# A minibinder and a death-on-curing toxin, mutant by mutant

The starting design is an 83-residue helical minibinder, modelled against the helices of a death-on-curing family toxin from a type II toxin-antitoxin system of Eubacteriales.

Target: MIYIDYRGLCDIYNNVVEVSGGGASGVLDEGRIMGILEQVKNDDYYPEIEDKVAYLFFSLNKYHCFQDGNKRIALAASIQFLNLNGYLFILNRFIREMENISIHVASGKVDNFLLKDIIQSIIYEDDFSEELKLQLIDAII

Starting design: DLLEEIAKGLPEDLKAKFFVYIVSALTMIKSKGNFEDAYKIMKLFRELAKEMGVSEENVEKYSKDMEELVNKAIEEYERMKNQ

Computed backbone of the complex, before any changes:
Amino acid sequence: MIYIDYRGLCDIYNNVVEVSGGGASGVLDEGRIMGILEQVKNDDYYPEIEDKVAYLFFSLNKYHCFQDGNKRIALAASIQFLNLNGYLFILNRFIREMENISIHVASGKVDNFLLKDIIQSIIYEDDFSEELKLQLIDAII
Amino acid sequence: DLLEEIAKGLPEDLKAKFFVYIVSALTMIKSKGNFEDAYKIMKLFRELAKEMGVSEENVEKYSKDMEELVNKAIEEYERMKNQ
Repeated sequence: MIYIDYRGLCDIYNNVVEVSGGGASGVLDEGRIMGILEQVKNDDYYPEIEDKVAYLFFSLNKYHCFQDGNKRIALAASIQFLNLNGYLFILNRFIREMENISIHVASGKVDNFLLKDIIQSIIYEDDFSEELKLQLIDAII
Repeated sequence: DLLEEIAKGLPEDLKAKFFVYIVSALTMIKSKGNFEDAYKIMKLFRELAKEMGVSEENVEKYSKDMEELVNKAIEEYERMKNQ
């Protein structure tokens, strides 16, 4: 499995800032970033690709590691991780579904366990099961 | 900048997605030199735009503008690699 290192995340961050017209910039918590990037490698806690992507997206979205653009960075980093590991084929569905879910992750309504189930469904299934849809509705309401 | 001008021409619901796609393509070029995957990402954005009802004329226009940006990034990567 190919992981994003600190330099790789900084490249993503710099590209997000550049595309956004050079808004407020700055790494607020380098130690937090390093911790996240090391923790995602732990196969005991994150054995499957969906576990790792869920952790990465949740952590970068929830913890204010950067002065600005944390949601965009979390999404871009999750996509880069998937692309590096051969999951480019789900890119359009992943972006569509995660855009709809990202605000609920940020507000705490969707936790990392539900997020893992959502990402697993995006990777391995054509559509969300009725059970998963009900879980998502119950979390959002 | 050209990125901002392209984004202004997109429907609002596609605009946020555009930034993610172009960031992903640029990152594949700048950090990995993976031009093939950068072009695949652009193709996927084009498919999304069609799915969302963007006219063929506008899809072609935005694709051409995005390709110009990607080609500039490739040229810069190659110059730095050869120096």

The binder's second helix supplies most of the interface, stretching from target Asn15 and Val19 across to target Ile95 and Glu99. Helix 3 rests on target Leu88, Leu91 and Asn92, while helix 1 reaches target Val19.

All structures and binding effects here are computed, not measured. Each mutant is built on, and compared with, the best design so far: the incumbent. Residues belong to the binder unless assigned to the target.

## The middle of helix 2

Q: Ile22 sits against target Val19. What does I22T do?

A: The modelled interaction gets much weaker, and no reliable pose emerges. Threonine is smaller and more polar, so it probably covers the valine poorly.

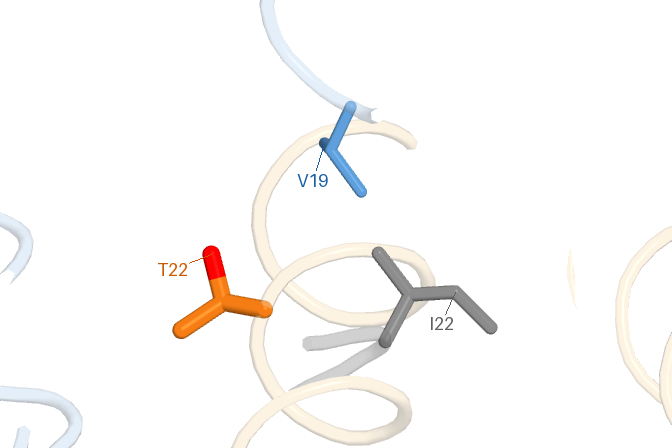
I22T laid onto the earlier design's pose near target Val19, with the old side chain gray, the new one orange and the target blue. Here and below, any dashes link polar atoms that lie close in one sampled model; a bond that most other predictions lack is treated as absent in the text.

Q: Tyr21 lies on target Leu91 and Ile95 and hydrogen-bonds to target Asn92. How does Y21N fare?

A: It is predicted to bind far worse, with its placement uncertain. Asparagine can hydrogen-bond, but likely cannot replace the ring's broad nonpolar surface.

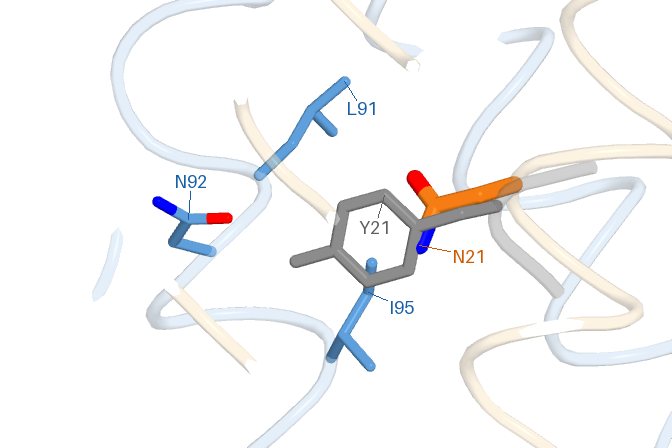
Y21N with target Leu91, Asn92 and Ile95.

Q: Thr27 hydrogen-bonds to target Asn15 and touches target Gln80. What if T27Y accompanies Y21K, another replacement of that same tyrosine?

A: The pair is inferior by the score and has no dependable pose. Losing one ring or crowding in another could be responsible.

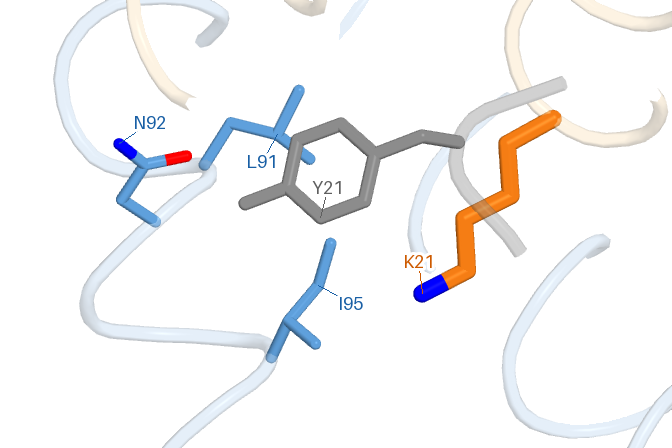
Y21K laid onto the earlier design's pose, beside target Leu91, Asn92 and Ile95.

Q: Lys17 contacts target Ile95 and forms a salt bridge with target Glu99. Does K17H matter?

A: Predicted binding is about the same, so the incumbent stays. His17 touches target Ile95, Arg96 and Glu99 without the salt bridge, suggesting that this charge pair is dispensable.

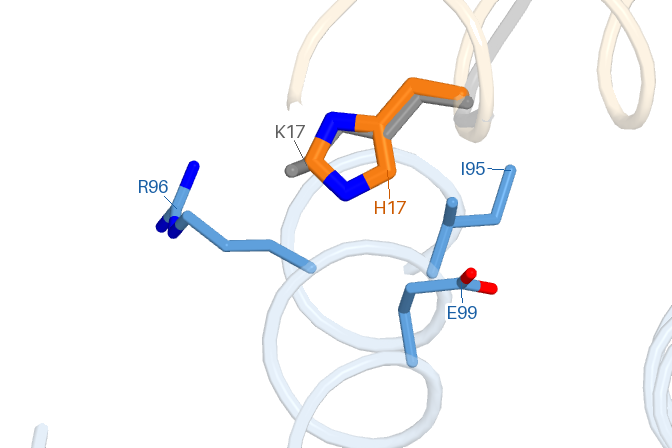
K17H with target Ile95, Arg96 and Glu99.

Q: Leu26 only grazes target Asn15 and Val19. What comes of L26I?

A: It is expected to reduce affinity, and the pose becomes uncertain. Such faint contacts explain little, though isoleucine's branch near the backbone may suit the helix less well.

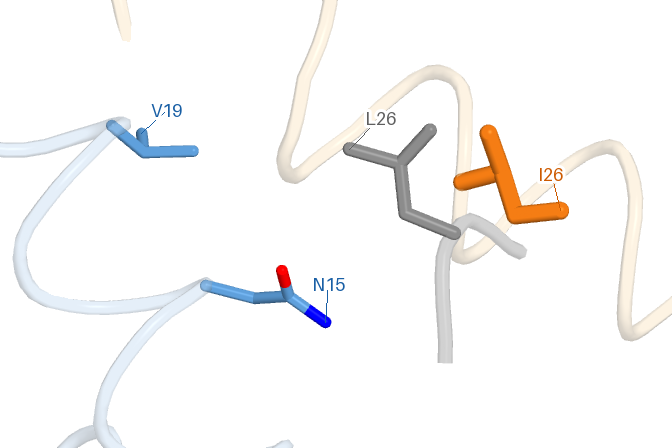
L26I beside target Asn15 and Val19.

## Helix 3 and the ends of helix 2

Q: Ile41, on helix 3, leans on target Leu91. What about I41W?

A: The mutant is predicted to bind worse and cannot be placed with confidence. Tryptophan may be too bulky for this space.

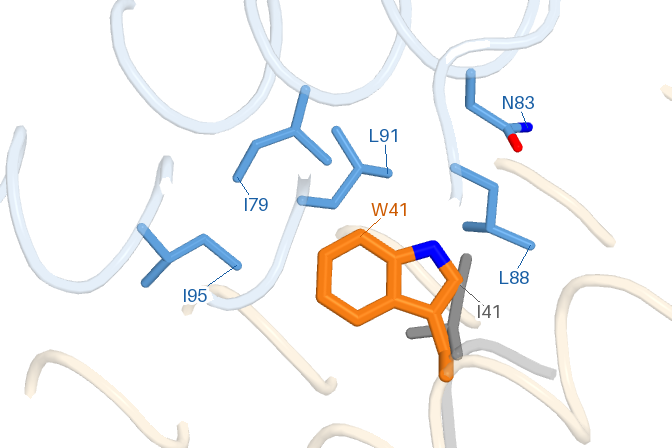
I41W among target Ile79, Asn83, Leu88, Leu91 and Ile95.

Q: On helix 2, Ala16 brushes target Glu99, while Lys30 hydrogen-bonds to target Asn15 and pairs with target Glu18. How do A16Y and K30E do together?

A: The modelled interaction gets weaker, leaving no trustworthy pose. Glu30 could repel target Glu18, but its effect cannot be separated from that of the tyrosine.

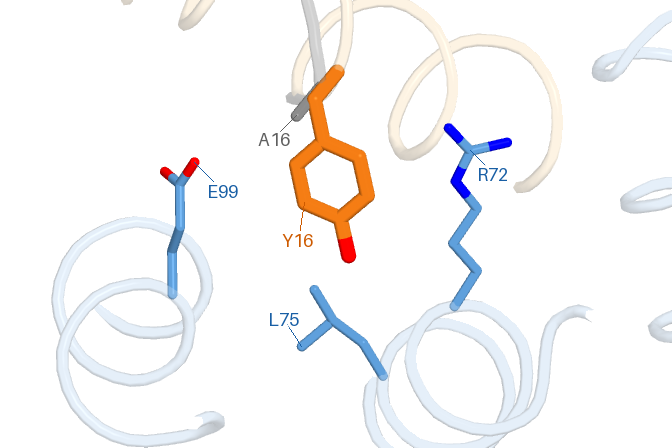
A16Y laid onto the earlier design's pose, near target Arg72, Leu75 and Glu99.

Q: Leu44 of helix 3 nestles against target Leu88, Leu91 and Asn92, and its backbone hydrogen-bonds to that asparagine. What follows from L44D?

A: Affinity is expected to fall, and the binding arrangement is unresolved. Burying a carboxylate among leucines is probably costly.

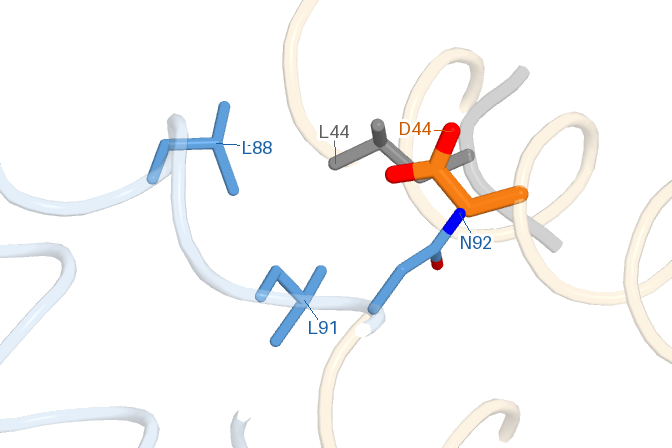
L44D with target Leu88, Leu91 and Asn92.

Q: Back at Lys17, with its contacts to target Ile95 and Glu99, what does K17P do?

A: It is predicted to bind better and becomes the incumbent. Pro17 keeps only target Ile95. Elsewhere, Val20 gains target Ile79, Tyr21 hydrogen-bonds to the backbone of target Asn92, and Asp37 to target Asn83, while Thr27, Lys32 and Ile41 lose some packing. Proline near the start of helix 2 may subtly reseat the binder.

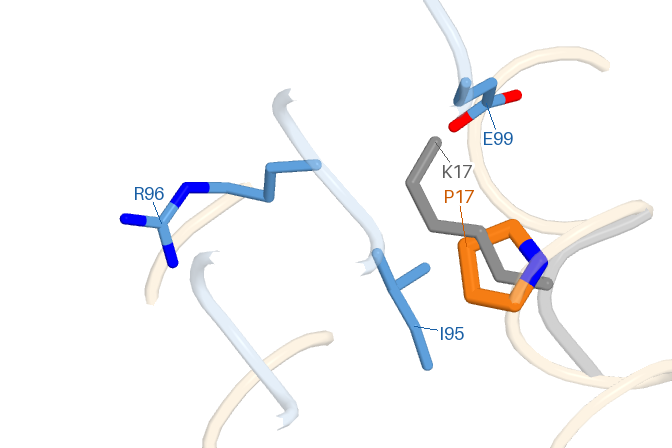
K17P beside target Ile95, Arg96 and Glu99.

## The rim of the interface

Q: Asp13, early in helix 2, has no consistent target contact. With K17P in place, what does D13E change?

A: The mutant is level by the score and is not kept. Glu13 also lacks a steady partner, which may explain the tie. Met52 gains target Arg96 as Asp37 loses its hydrogen bond.

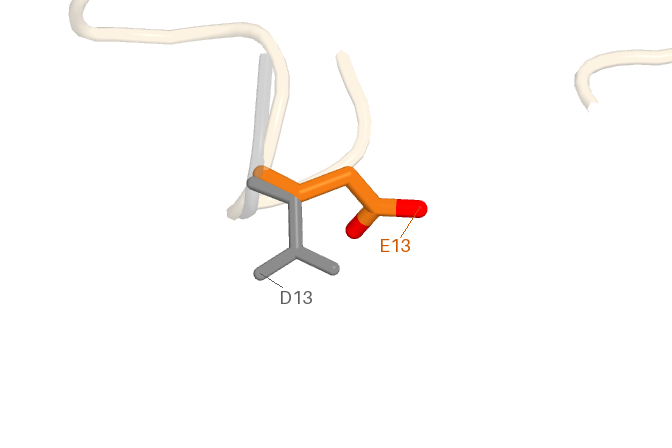
D13E, with no target residue close enough to draw.

Q: Glu4, on helix 1, likewise has no lasting contact. How does E4K compare?

A: Expected affinity hardly moves, and the incumbent holds. Lys4 reaches target Gly21 and Ser31 hydrogen-bonds to target Asp11, but the Asp37 bond and Leu44's packing against target Asn92 disappear. These changes may cancel out.

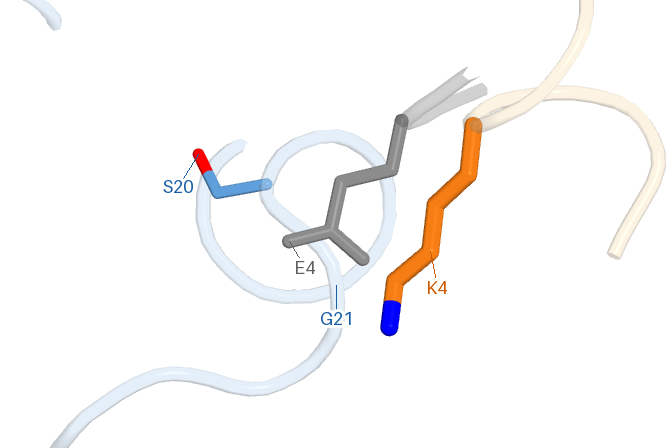
E4K near target Ser20 and Gly21.

## Facing target Leu88 and Leu91

Q: Glu12 of helix 2 makes no steady contact, whereas Leu44 meets both target leucines. What happens with E12R plus L44F?

A: The pair is far inferior by the score, with no convincing pose. A rigid ring may fit badly at position 44, though the charge reversal could contribute too.

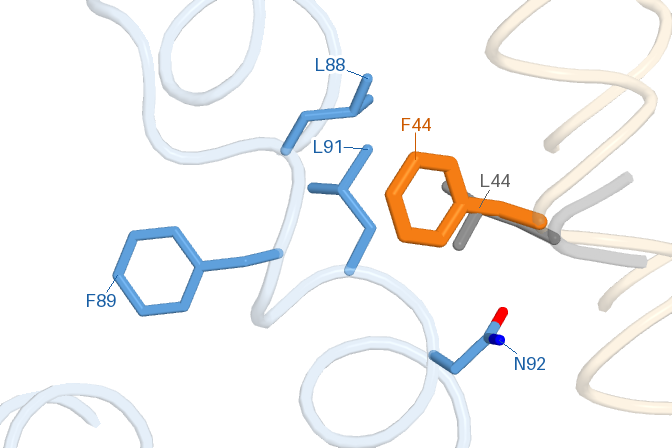
L44F with target Leu88, Phe89, Leu91 and Asn92.

Q: In the incumbent, Ile41 just skims target Leu88 and Leu91. What is the effect of I41S?

A: The modelled interaction gets weaker. Ser41 has no stable contact, Leu44 loses target Leu91, and the hydrogen bonds gained with K17P vanish, although Val23 picks up target Ile12. Taken with I41W, this suggests that a medium-sized hydrophobic residue best supports its neighbours.

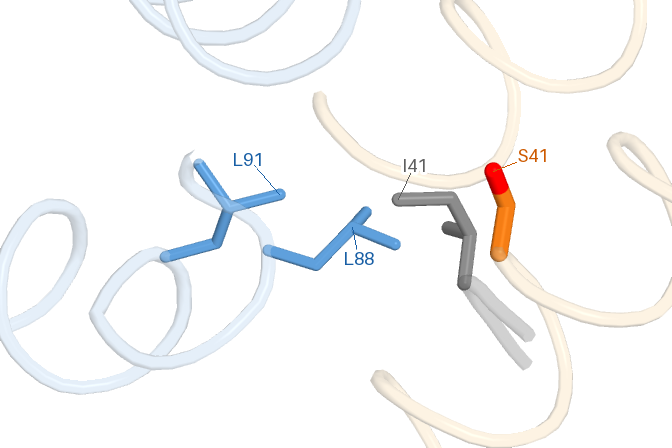
I41S beside target Leu88 and Leu91.

## Around target Arg72

Q: Phe19, on helix 2, now touches target Val16, Val19 and Arg72. How does F19W fare?

A: It is expected to reduce affinity sharply, and its placement is unreliable. The larger ring probably overfills a site that accommodates phenylalanine.

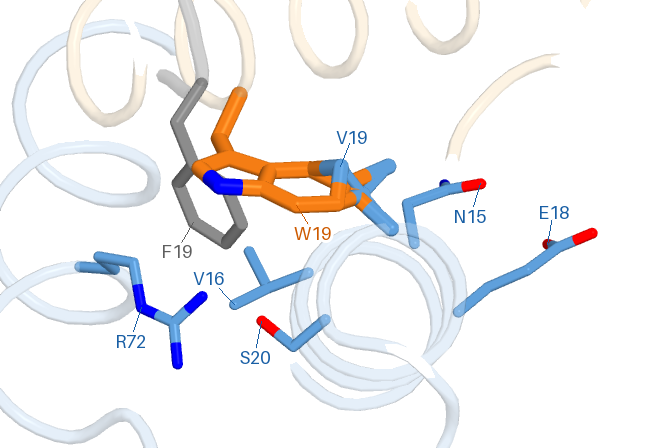
F19W among target Asn15, Val16, Glu18, Val19, Ser20 and Arg72.

Q: Ala16 now rests against target Glu99. What does A16E do?

A: It is expected to enhance affinity, and joins K17P in the incumbent. Glu16 forms a salt bridge with target Arg72, which plausibly outweighs staying beside the negative target Glu99. Ser31 gains a hydrogen bond to target Asp11, while Phe19, Val20 and Ile22 give up some packing.

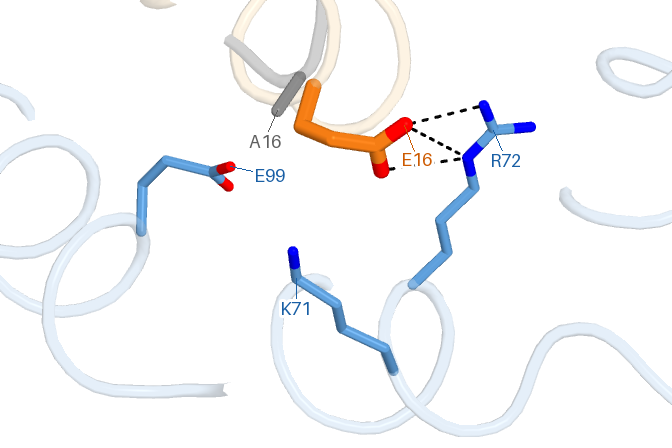
A16E with target Lys71, Arg72 and Glu99.

## The hydrophobic patches at target Val19 and Leu91

Q: Leu26 is still in only faint contact with target Asn15 and Val19. What about L26M?

A: The modelled interaction is essentially unchanged, so leucine stays. Met26 lies against target Asn15, Glu18 and Val19, but the cost of ordering its flexible chain may offset the added contact.

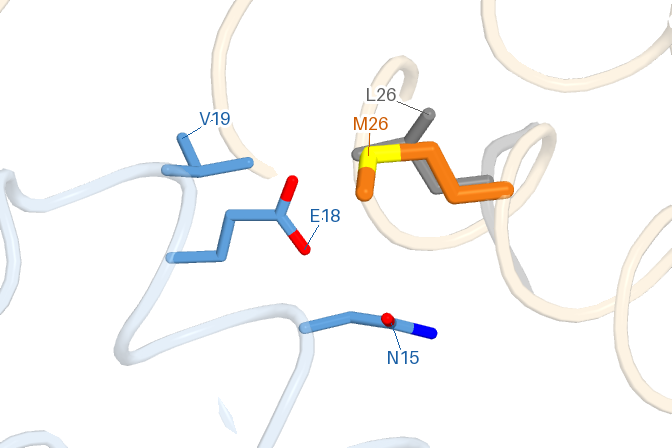
L26M beside target Asn15, Glu18 and Val19.

Q: Leu44 still sits on target Leu88, Leu91 and Asn92. How does L44N compare?

A: It is predicted to bind far worse. Asn44 touches target Leu91, keeps the backbone bond to target Asn92 and adds a hydrogen bond to the backbone of target Leu88, while Asp37 loses target Asn83. A polar bond apparently cannot replace leucine's nonpolar fit, in line with L44D.

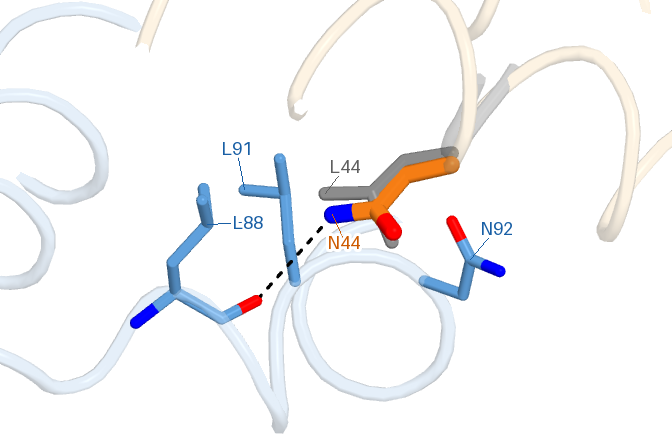
L44N with target Leu88, Leu91 and Asn92.

Q: Leu3 of helix 1 contacts target Val19, which Ile22 now scarcely reaches. What do L3Y and I22Y do together?

A: The modelled interaction gets much stronger, and both mutations are kept. Both tyrosines rest on target Val19, Phe19 gains target Val16 and Ser20, and Leu26 settles on target Asn15. Val20 loses target Ile95, Thr27 loses target Ile12, and the Ser31 bond goes. The rings may enclose the valine more fully, but neither can take the credit alone.

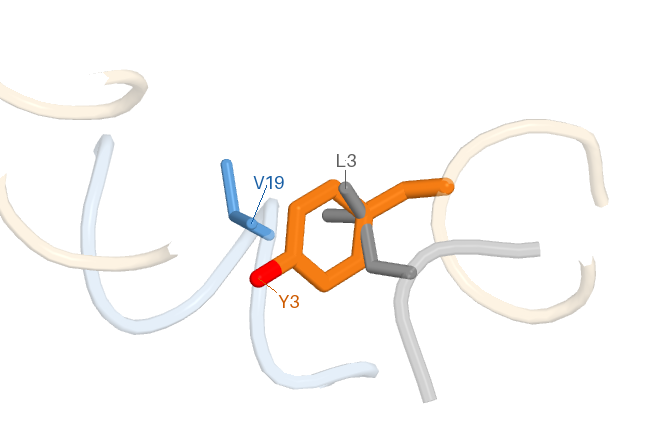
L3Y beside target Val19.

## The whole interface

The best design overall carries L3Y, A16E, K17P and I22Y. It is predicted to bind far better than the start, with a confidently modelled interface.

Final design: DLYEEIAKGLPEDLKEPFFVYYVSALTMIKSKGNFEDAYKIMKLFRELAKEMGVSEENVEKYSKDMEELVNKAIEEYERMKNQ

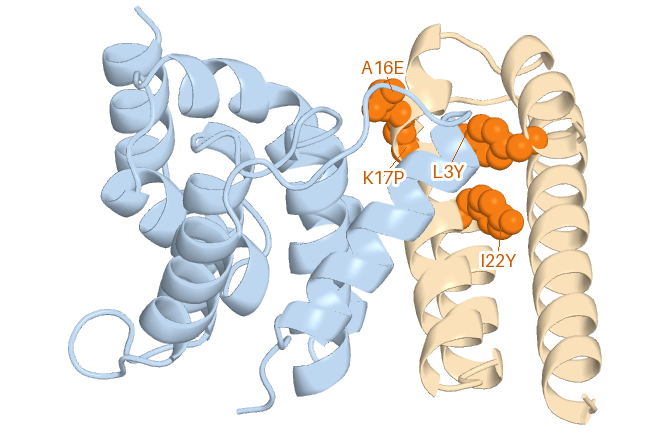
The final complex, with the target pale blue, the binder pale orange and side chains that differ from the start as orange spheres.

The predictions favor nonpolar cover over two target patches. Around target Val19, that means Tyr3 and Tyr22 as a pair, alongside Phe19 and Val23. Around target Leu88, Leu91 and Ile95, it means the ring of Tyr21 and the medium-sized aliphatic chains of Ile41 and Leu44.

Polar contacts frame these patches. Glu16, Lys30 and Glu51 pair with target Arg72, Glu18 and Arg96 respectively, and Thr27 hydrogen-bonds to target Asn15, though only Glu16 is tested alone. Proline is favored at position 17, even at the price of a salt bridge.

The predictions argue against small polar residues at positions 21, 22, 41 and 44, tryptophan at 19 or 41, and isoleucine at 26. Extra contacts at the edge, such as those of Lys4 or Met26, bring no clear predicted gain.